Designing a minibinder against a DUF1425 domain-containing protein

How does a small helical protein grip a surface that mixes positive charge with grease? On this bacterial target, Arg42, Arg88 and Arg101 want acidic or polar partners, while Leu49, Leu83 and Ile103 want nonpolar or aromatic cover. Between them run loops whose exposed backbone asks for hydrogen bonds. A good binder must answer all three demands at once.

The target sequence is: MKSVTVAFFALLLIFGCADKMSVKVVDNSIEGDIKVLSVNERIQEGGDLKEIQLHGENQTDAYIKLRYRVEWKDKDGFSVESLQSSWRELPVYKNADFNIRLIAPSPKAVKYMIFINK

The starting binder, 85 residues in three helices, is: SIEQLYKQKYQKYEDIIDIIEKNELIDEFSLNTLKKIYKGLKKMKEFYEKSKSEKYKIYAENIKYYLAYLRRIIKKFEKKLKELQ

Here is the predicted structure of the unmutated complex.
């Protein structure tokens, strides 16, 4: 039982570290203005591209025009060059939810970092 | 620059596809729009493939995978339109 418990914790630590690189807010002032509620992943049905959905909320009584971009990475953490690297805008009304949907540029893009600012 | 123009066009195509999927617009107009986008992406892929630039060859490969995804959407829409008839 002790050996199984140790192996289980080691496995959790490895997976936990990988998940912590998923989202980064570039502008610290926006952290009080928006909240990331969830980040869900799947491999698209019938394919091998990762799909990501970030669900967030504007926490303020003001309109916010968000800017976001994704940096895709391979299994070794190296950047994957893609057409998707450009900043995009997303208007979010006061107190409204928002969703950002991202589809991997190739099957080797398995890790990612999402950058959000104003 | 030509790269900036193609990146803008690619983003516009992504936005249109997302609107059609998100709102489940299962109709002939939307299906034809998806097919037009498929042809536009195919031409863009051919443009990038002709370059000796390693970056542009990567862009062509990105479009290849996106075309496979879009083909699956088109087939799904065609099936659903047949079911409505």
């Amino acid at each position: 039982m002790k050996s199984v418990t140790v192996a289980f914790f080691a496995l959790l630590l490895i997976f936990g570290c990988a998940d912590k690189m998923s989202v980064k807010v570039v502008d610290n002032s926006i952290e009080g203005d928006i909240k990331v509620l969830s980040v869900n992943e799947r491999i698209q049905e019938g394919g091998d591209l990762k799909e990501i959905q970030l669900h967030g909320e504007n926490q303020t009584d003001a309109y916010i025009k968000l800017r976001y971009r994704v940096e895709w990475k391979d299994k070794d953490g190296f950047s994957v060059e893609s057409l998707q690297s450009s900043w995009r805008e997303l208007p979010v009304y006061k107190n409204a939810d928002f969703n950002i949907r991202l589809i991997a540029p190739s099957p080797k893009a398995v890790k990612y970092m999402i950058f959000i600012n104003k | 620059s030509i790269e900036q123009l193609y990146k803008q066009k690619y983003q516009k195509y992504e936005d249109i596809i997302d609107i059609i999927e998100k709102n489940e617009l299962i109709d002939e107009f939307s299906l034809n729009t998806l097919k037009k986008i498929y042809k536009g992406l195919k031409k863009m892929k051919e443009f990038y493939e002709k370059s000796k630039s390693e970056k542009y060859k990567i862009y062509a490969e990105n479009i290849k995978y996106y075309l496979a995804y879009l083909r699956r959407i088109i087939k799904k829409f065609e099936k659903k339109l047949k079911e409505l008839q």

In the starting model, the binder's Glu14 and Asp15 pair with target Arg88, and its Asp18 and Glu21 with Arg101. Tyr10, Tyr48 and Tyr59 cover Leu83, while Tyr65 sits on Leu49, Ser106 and Pro107. Structures and outcomes alike are computed: a model's score of the predicted interface, not a laboratory assay, settles each verdict.

1. What happens when helix 1 trades a polar side chain for a greasy one, with a conservative swap on helix 3? The mutations are Gln11Leu/Lys76Arg. Prediction: the design is predicted to bind better, and both mutations carry forward. Gln11 lay against target Arg88; Leu11 also reaches Gln84 and Ser86. Residue 76 touches nothing steadily before or after. Leucine's nonpolar bulk probably suits this patch, though the pair was not separated.

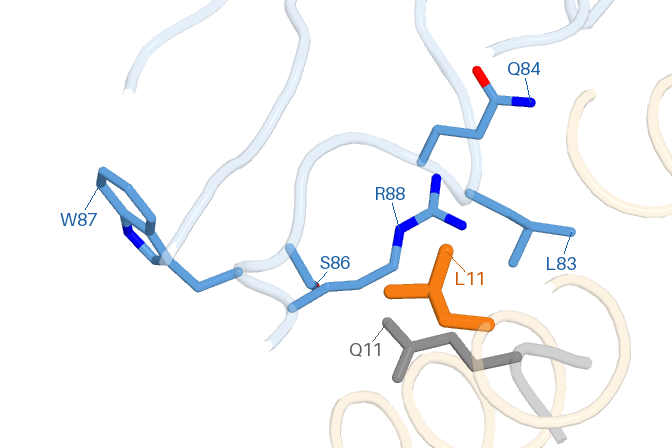
Close-up of Gln11Leu, with the old side chain gray, the new one orange and target residues Leu83, Gln84, Ser86, Trp87 and Arg88 blue. Dashes in these pictures mark polar contacts in a single prediction; only those that persist from model to model count as bonds in the text.

2. Can a residue near the end of helix 3 take a positive charge? The mutation is Ile73Lys. Prediction: the design is predicted to bind far worse, so the incumbent stays. Ile73 had no steady target contact, and the model cannot settle where the Lys73 variant docks. The contacts therefore do not explain the drop.

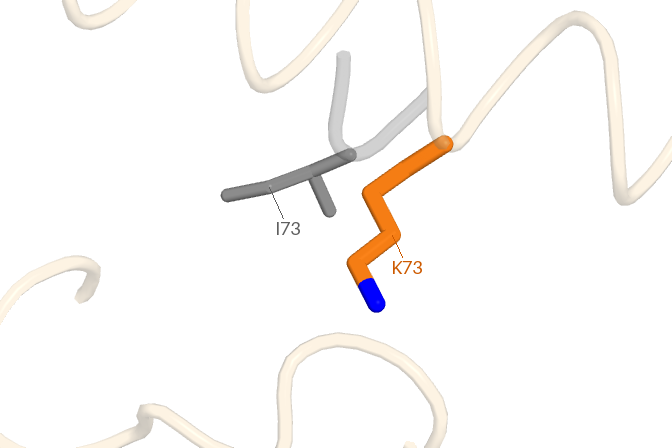
Close-up of Ile73Lys laid onto the earlier design's pose, with no target residue close enough to be drawn.

3. What if two charges on helix 1 become neutral, while an aromatic on helix 2 and an amide on helix 3 grow larger? The mutations are Asp18Ser/Lys22Gln/Tyr48Trp/Asn62Gln. Prediction: this design is predicted to bind better, and all four mutations join the incumbent. Asp18 gives up its salt bridge to target Arg101, and Ser18 makes only slight contact there, but Glu21 now lies against that arginine and bonds to Gln44. Trp48 keeps Tyr48's place on Leu83. The side chain of Gln62 bonds to the backbone of Glu81, where Asn62 had bonded to that of Leu83 and Pro105. Perhaps the longer amide helps, but four changes arrived together.

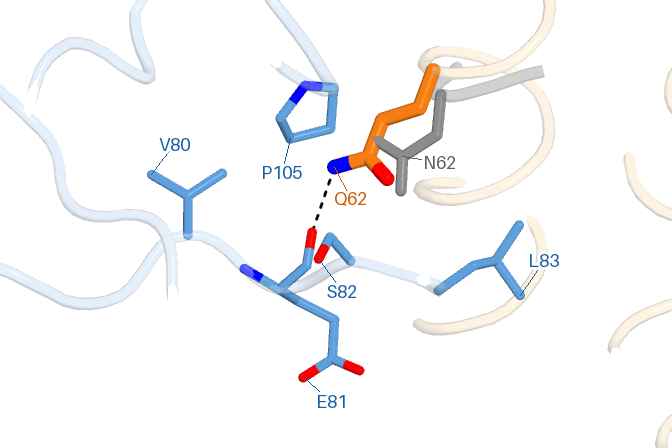
Close-up of Asn62Gln, with target residues Val80, Glu81, Ser82, Leu83 and Pro105.

4. Does the helix 3 aromatic at position 65 need its ring, or will any greasy side chain do? The mutation is Tyr65Ile. Prediction: the design is predicted to bind far worse, and the incumbent is unchanged. Tyr65 covers target Leu49, Ser106 and Pro107; with Ile65 the model finds no dependable docking. A likely reason is the loss of the aromatic ring, since isoleucine is still nonpolar.

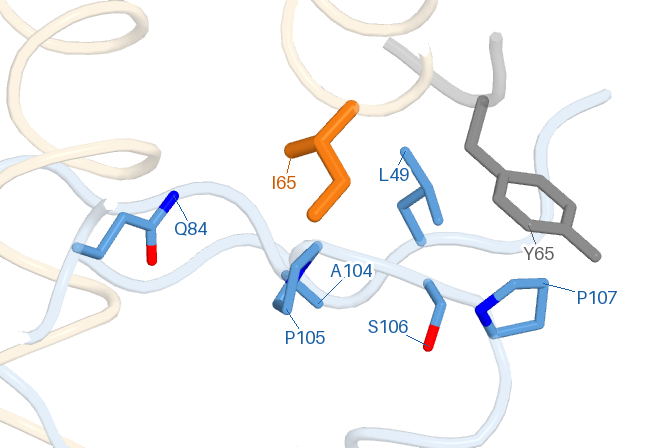
Close-up of Tyr65Ile laid onto the earlier design's pose, with target residues Leu49, Gln84, Ala104, Pro105, Ser106 and Pro107.

5. Suppose a second helix 3 tyrosine changes along with that one. The mutations are Tyr59Asn/Tyr65Ile. Prediction: the pair is predicted to bind worse, and the incumbent holds. Tyr59 bonded to target Glu81 and covered Ser82 and Leu83; Asn59 keeps only Leu83. Ile65 retains Leu49 and Ser106 but loses Pro107. The smaller side chains plausibly cover less surface. Why this pair falls less far than Tyr65Ile alone is not clear from the contacts.

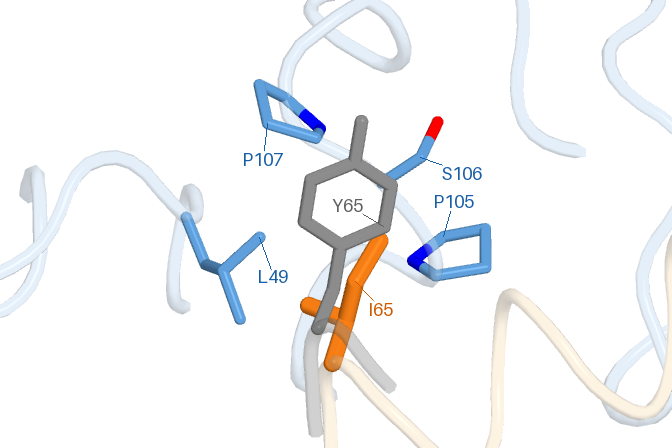
Close-up of Tyr65Ile in the paired design, with target residues Leu49, Pro105, Ser106 and Pro107.

6. How much aromatic and polar character can the interface shed at once? The mutations are Tyr10Ile/Gln62Met/Tyr65Ile/Tyr69Lys. Prediction: the design is predicted to bind far worse, leaving the incumbent in place. Before the change, Tyr10 covers target Leu83, Gln62 bonds to the Glu81 backbone, Tyr65 covers Leu49 and Tyr69 lies on Gln44 and Ile103. Afterwards no trustworthy docking emerges. Three aromatic rings go together, a probable cost, but no single mutation can be blamed.

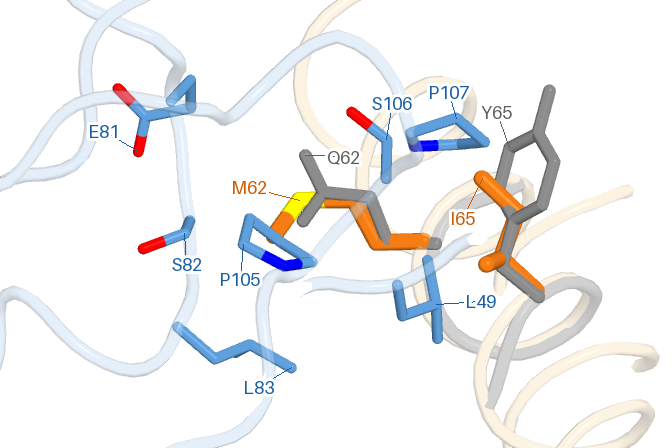
Close-up of Gln62Met and Tyr65Ile laid onto the earlier design's pose, with target residues Leu49, Glu81, Ser82, Leu83, Pro105, Ser106 and Pro107.

7. Could a tiny polar residue replace Tyr65 if helix 1 gains an acid? The mutations are Gln22Glu/Tyr65Ser. Prediction: the design is predicted to bind worse, and the incumbent remains. Glu22 does settle against target Arg101, but Ser65 only grazes Leu49 and Pro105, abandoning Ser106 and Pro107. Serine is probably too small to fill the tyrosine's space, although the two effects are not separated.

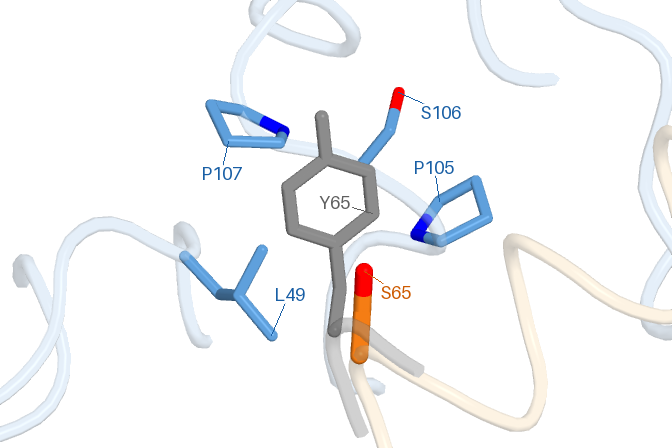
Close-up of Tyr65Ser, with target residues Leu49, Pro105, Ser106 and Pro107.

8. What do a new positive charge on helix 1 and a new negative one on helix 3 do together? The mutations are Ser18Arg/Gln62Glu. Prediction: the design is predicted to bind about as well as the incumbent, which is kept. Arg18 lies more fully on target Arg101 than Ser18 did. Glu62 bonds to Ser82 and the Leu83 backbone instead of the Glu81 backbone. Glu14 and Glu21 meanwhile lose hydrogen bonds to Gln84 and Gln44. Gains and losses may simply cancel.

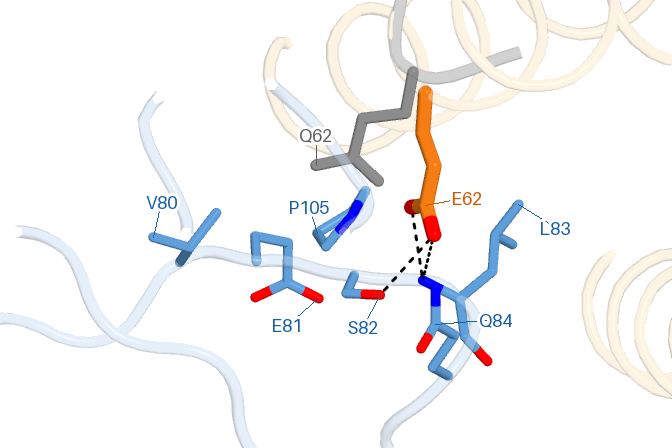
Close-up of Gln62Glu, with target residues Val80, Glu81, Ser82, Leu83, Gln84 and Pro105.

9. And a positive charge at position 18 by itself? The mutation is Ser18Lys. Prediction: the design is predicted to bind worse, and the incumbent stands. Lys18 gains a hydrogen bond to the backbone of target Arg101, yet it sits near Arg88, and Glu21 loses its contacts with Gln44 and Arg101. Repulsion between like charges is a reasonable suspect; Arg18 carried the same charge without a net loss, but alongside Glu62.

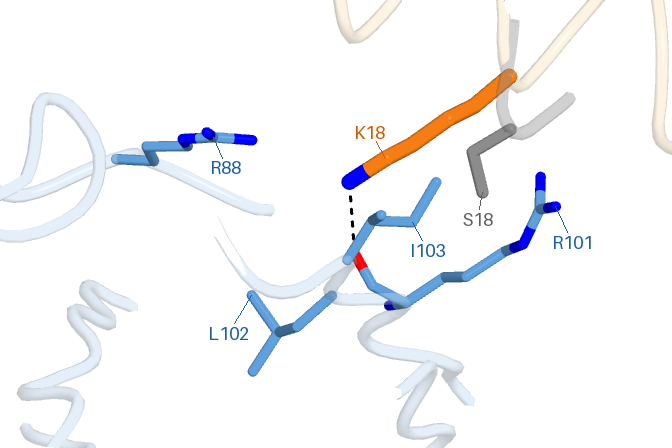
Close-up of Ser18Lys, with target residues Arg88, Arg101, Leu102 and Ile103.

10. Is every aromatic on helix 3 worth keeping? The mutation is Tyr66Thr. Prediction: the design is predicted to bind better, and Thr66 carries forward. Tyr66 lay on target Ile103, while Thr66 has no steady contact. On helix 1, Glu3 and Tyr6 now reach Leu83, as Lys7 and Tyr10 leave it. The smaller side chain may let the binder settle differently, but the contacts alone do not prove it.

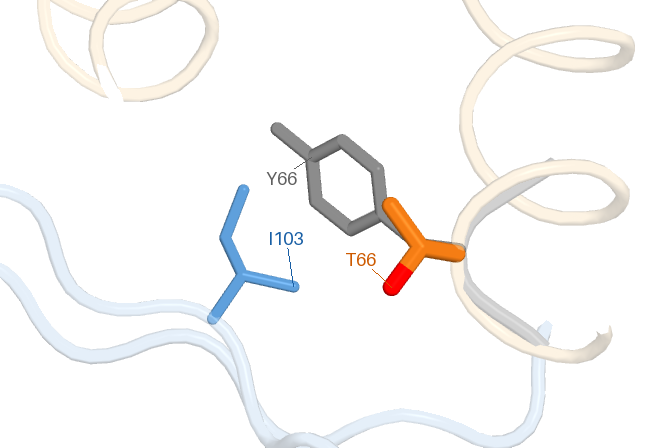
Close-up of Tyr66Thr, with target residue Ile103.

11. Does lysine at position 73 fare any differently in this new setting, with a greasier residue on helix 2? The mutations are Ser30Leu/Ile73Lys. Prediction: the design is predicted to bind better, and both mutations enter the incumbent. Ile73 barely met target Gln44; Lys73 bonds to it and forms a salt bridge with Glu51, despite Arg42 and Arg101 nearby. That opposite-charge pairing is a plausible gain. Leu30 touches no target residue, and its share is unknown.

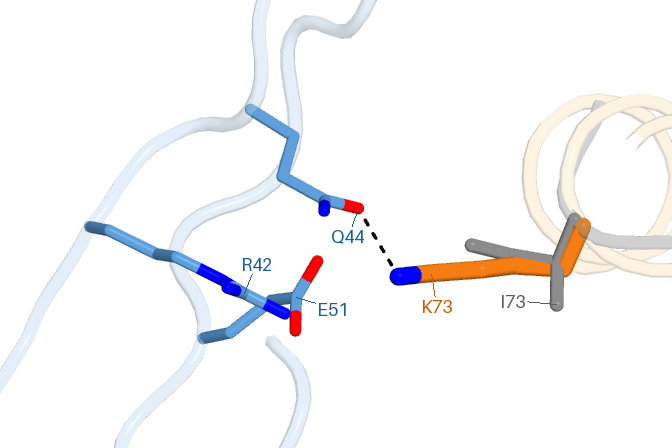
Close-up of Ile73Lys, with target residues Arg42, Gln44 and Glu51.

12. Can that lysine give way to a nonpolar side chain if helix 1 gains an acid? The mutations are Gln22Glu/Lys73Val. Prediction: the design is predicted to bind far worse, and the incumbent stays. Gln22 had lain on target Gln53, and Lys73 had held Glu51 and Gln44. The variant has no reliable docking to inspect. Valine cannot form the salt bridge, which may matter, but Glu22 changed too.

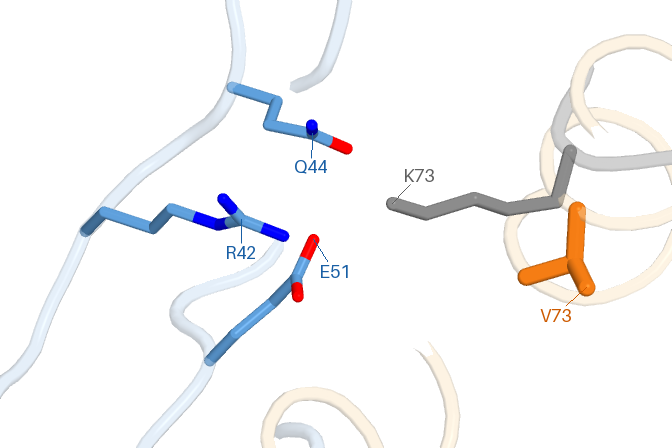
Close-up of Lys73Val laid onto the earlier design's pose, with target residues Arg42, Gln44 and Glu51.

13. Would a larger aromatic at position 69 help, with a smaller residue on helix 1? The mutations are Ile17Ala/Tyr69Trp. Prediction: the design is predicted to bind far worse, so the incumbent is retained. Trp69 keeps all of Tyr69's contacts with target Leu49, Glu51 and Ile103. Ala17 loses Ile17's slight touch on Arg101 and Ile103, and Tyr6 and Ser18 lose hydrogen bonds to Gln84 and Gln53. These changes look too modest to explain so large a fall.

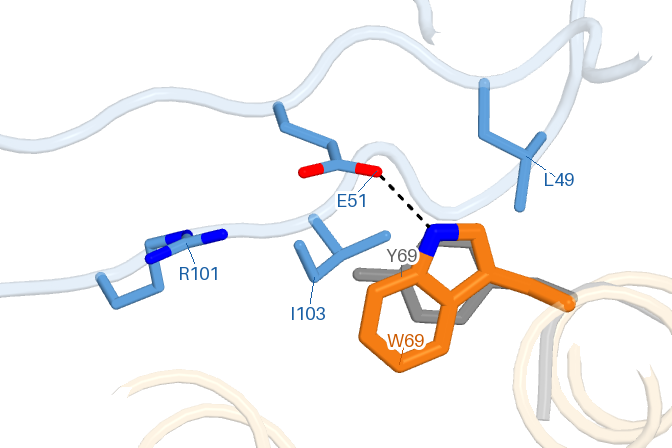
Close-up of Tyr69Trp, with target residues Leu49, Glu51, Arg101 and Ile103.

14. What if helix 1 swaps grease for an acid beside an arginine, while helix 3 swaps an amide for grease? The mutations are Leu11Asp/Gln62Met. Prediction: the design is predicted to bind far worse, and the incumbent is untouched. Leu11 covered target Gln84 and Arg88; Gln62 bonded to the Glu81 backbone. No dependable docking replaces them. Methionine's side chain cannot supply a comparable amide hydrogen bond, a possible cost, but the pair hides each mutation's share.

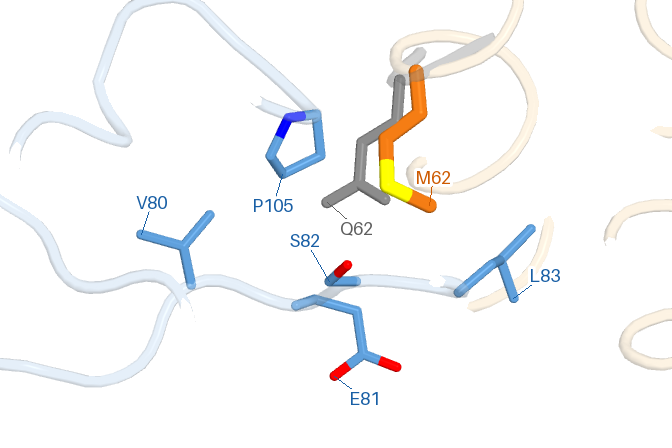
Close-up of Gln62Met, with target residues Val80, Glu81, Ser82, Leu83 and Pro105.

15. Can an aromatic stand in for the acid at position 14 while position 65 becomes an amide? The mutations are Glu14Tyr/Tyr65Asn. Prediction: the design is predicted to bind far worse, and the incumbent persists. Tyr14 still touches target Leu102 and Ile103 but loses Glu14's salt bridge to Arg88, which Asp15 takes up instead. Asn65 holds Leu49 and bonds to the Pro105 backbone, yet leaves Ser106 and Pro107. Lost aromatic cover at 65 is one likely factor.

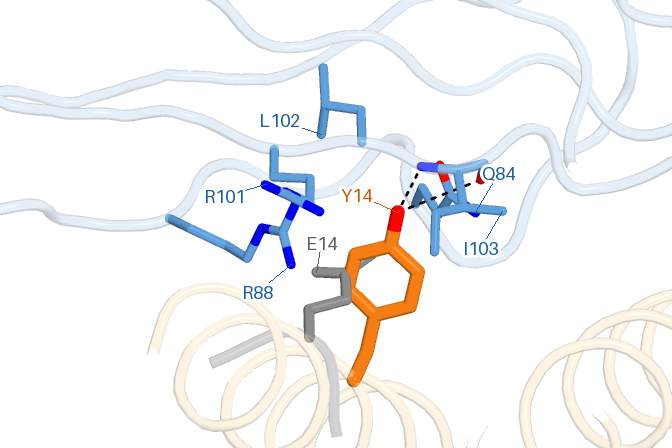
Close-up of Glu14Tyr, with the old binder laid onto the new pose and target residues Gln84, Arg88, Arg101, Leu102 and Ile103.

16. Might leucine succeed at position 65, with an uncharged neighbor at 72? The mutations are Tyr65Leu/Arg72Val. Prediction: the design is predicted to bind far worse, and the incumbent stays. Leu65 keeps target Ser106 but loses Leu49 and Pro107. Arg72 lay on Gly46, whereas Val72 only skims Glu45. Both replacements are smaller and probably cover less, though their effects are tangled.

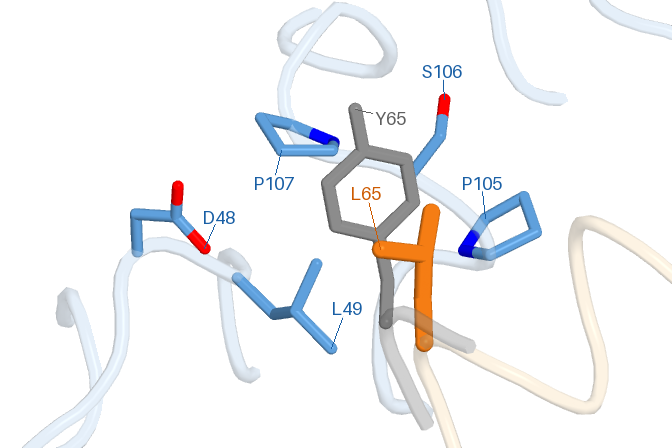
Close-up of Tyr65Leu, with target residues Asp48, Leu49, Pro105, Ser106 and Pro107.

17. Finally, can a neutral polar residue serve at position 11 if position 72 keeps its positive charge? The mutations are Leu11Asn/Arg72Lys. Prediction: the design is predicted to bind far worse, and the incumbent is not replaced. Asn11 keeps target Arg88 but loses Gln84. Lys72 bonds to the Gly46 backbone, so that loop is still engaged. The whole binder shifts, and Glu3 and Tyr6 leave Leu83. Losing nonpolar cover at 11 may contribute, but the pair does not isolate it.

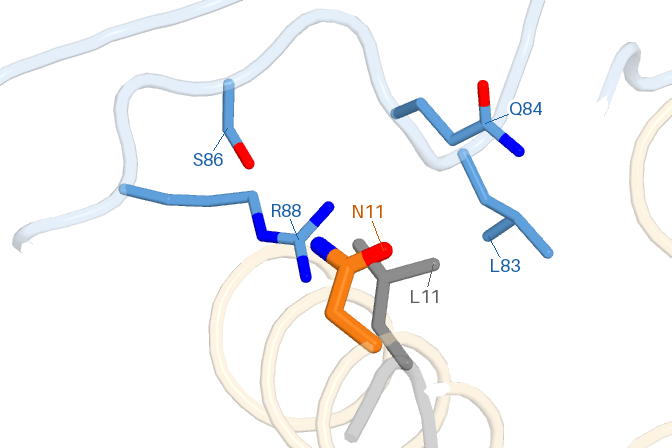
Close-up of Leu11Asn, with target residues Leu83, Gln84, Ser86 and Arg88.

The best design overall is thus the one reached with Ser30Leu/Ile73Lys, which also carries Gln11Leu, Asp18Ser, Lys22Gln, Tyr48Trp, Asn62Gln, Tyr66Thr and Lys76Arg. It is predicted to bind far better than the starting binder: SIEQLYKQKYLKYEDIISIIEQNELIDEFLLNTLKKIYKGLKKMKEFWEKSKSEKYKIYAEQIKYTLAYLRRKIKRFEKKLKELQ

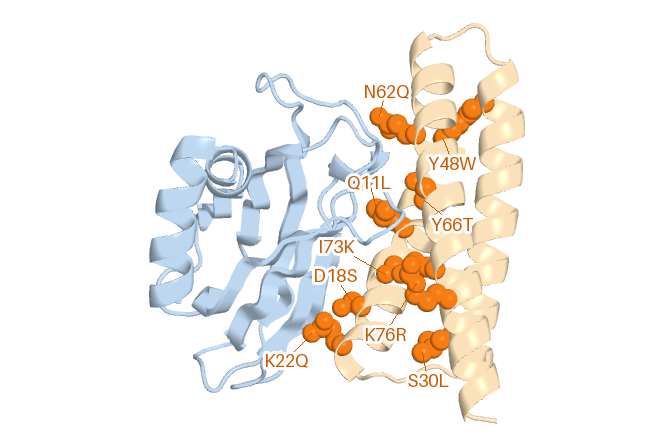
The whole final complex, with the target pale blue, the binder pale orange and the side chains that differ from the start shown as orange spheres.

What does this target want from a binder? The predictions most clearly favor tyrosine at position 65, over Leu49, Ser106 and Pro107: isoleucine alone fails badly, and serine, asparagine and leucine all appear in losing pairs. Tyr59 and Tyr69 also look worth keeping, on less direct evidence. On helix 1, the predictions favor a nonpolar residue at 11 and an acid at 14 facing Arg88, though their replacements were tested only in pairs. Position 18 suits a small polar side chain; lysine there is disfavored, while arginine was neutral beside Glu62. At 62, a side chain able to hydrogen-bond with the loop around Glu81 and Leu83 is favored, and methionine appears only in designs that fall far. Arg72 seems best left alone. Lys73 can pair with Glu51, but its value depends on the surrounding design. Not every aromatic is useful, since Thr66 beats Tyr66. Above all, the predictions warn against trimming the cover over Leu49 and against adding positive charge near the arginines without an acidic partner.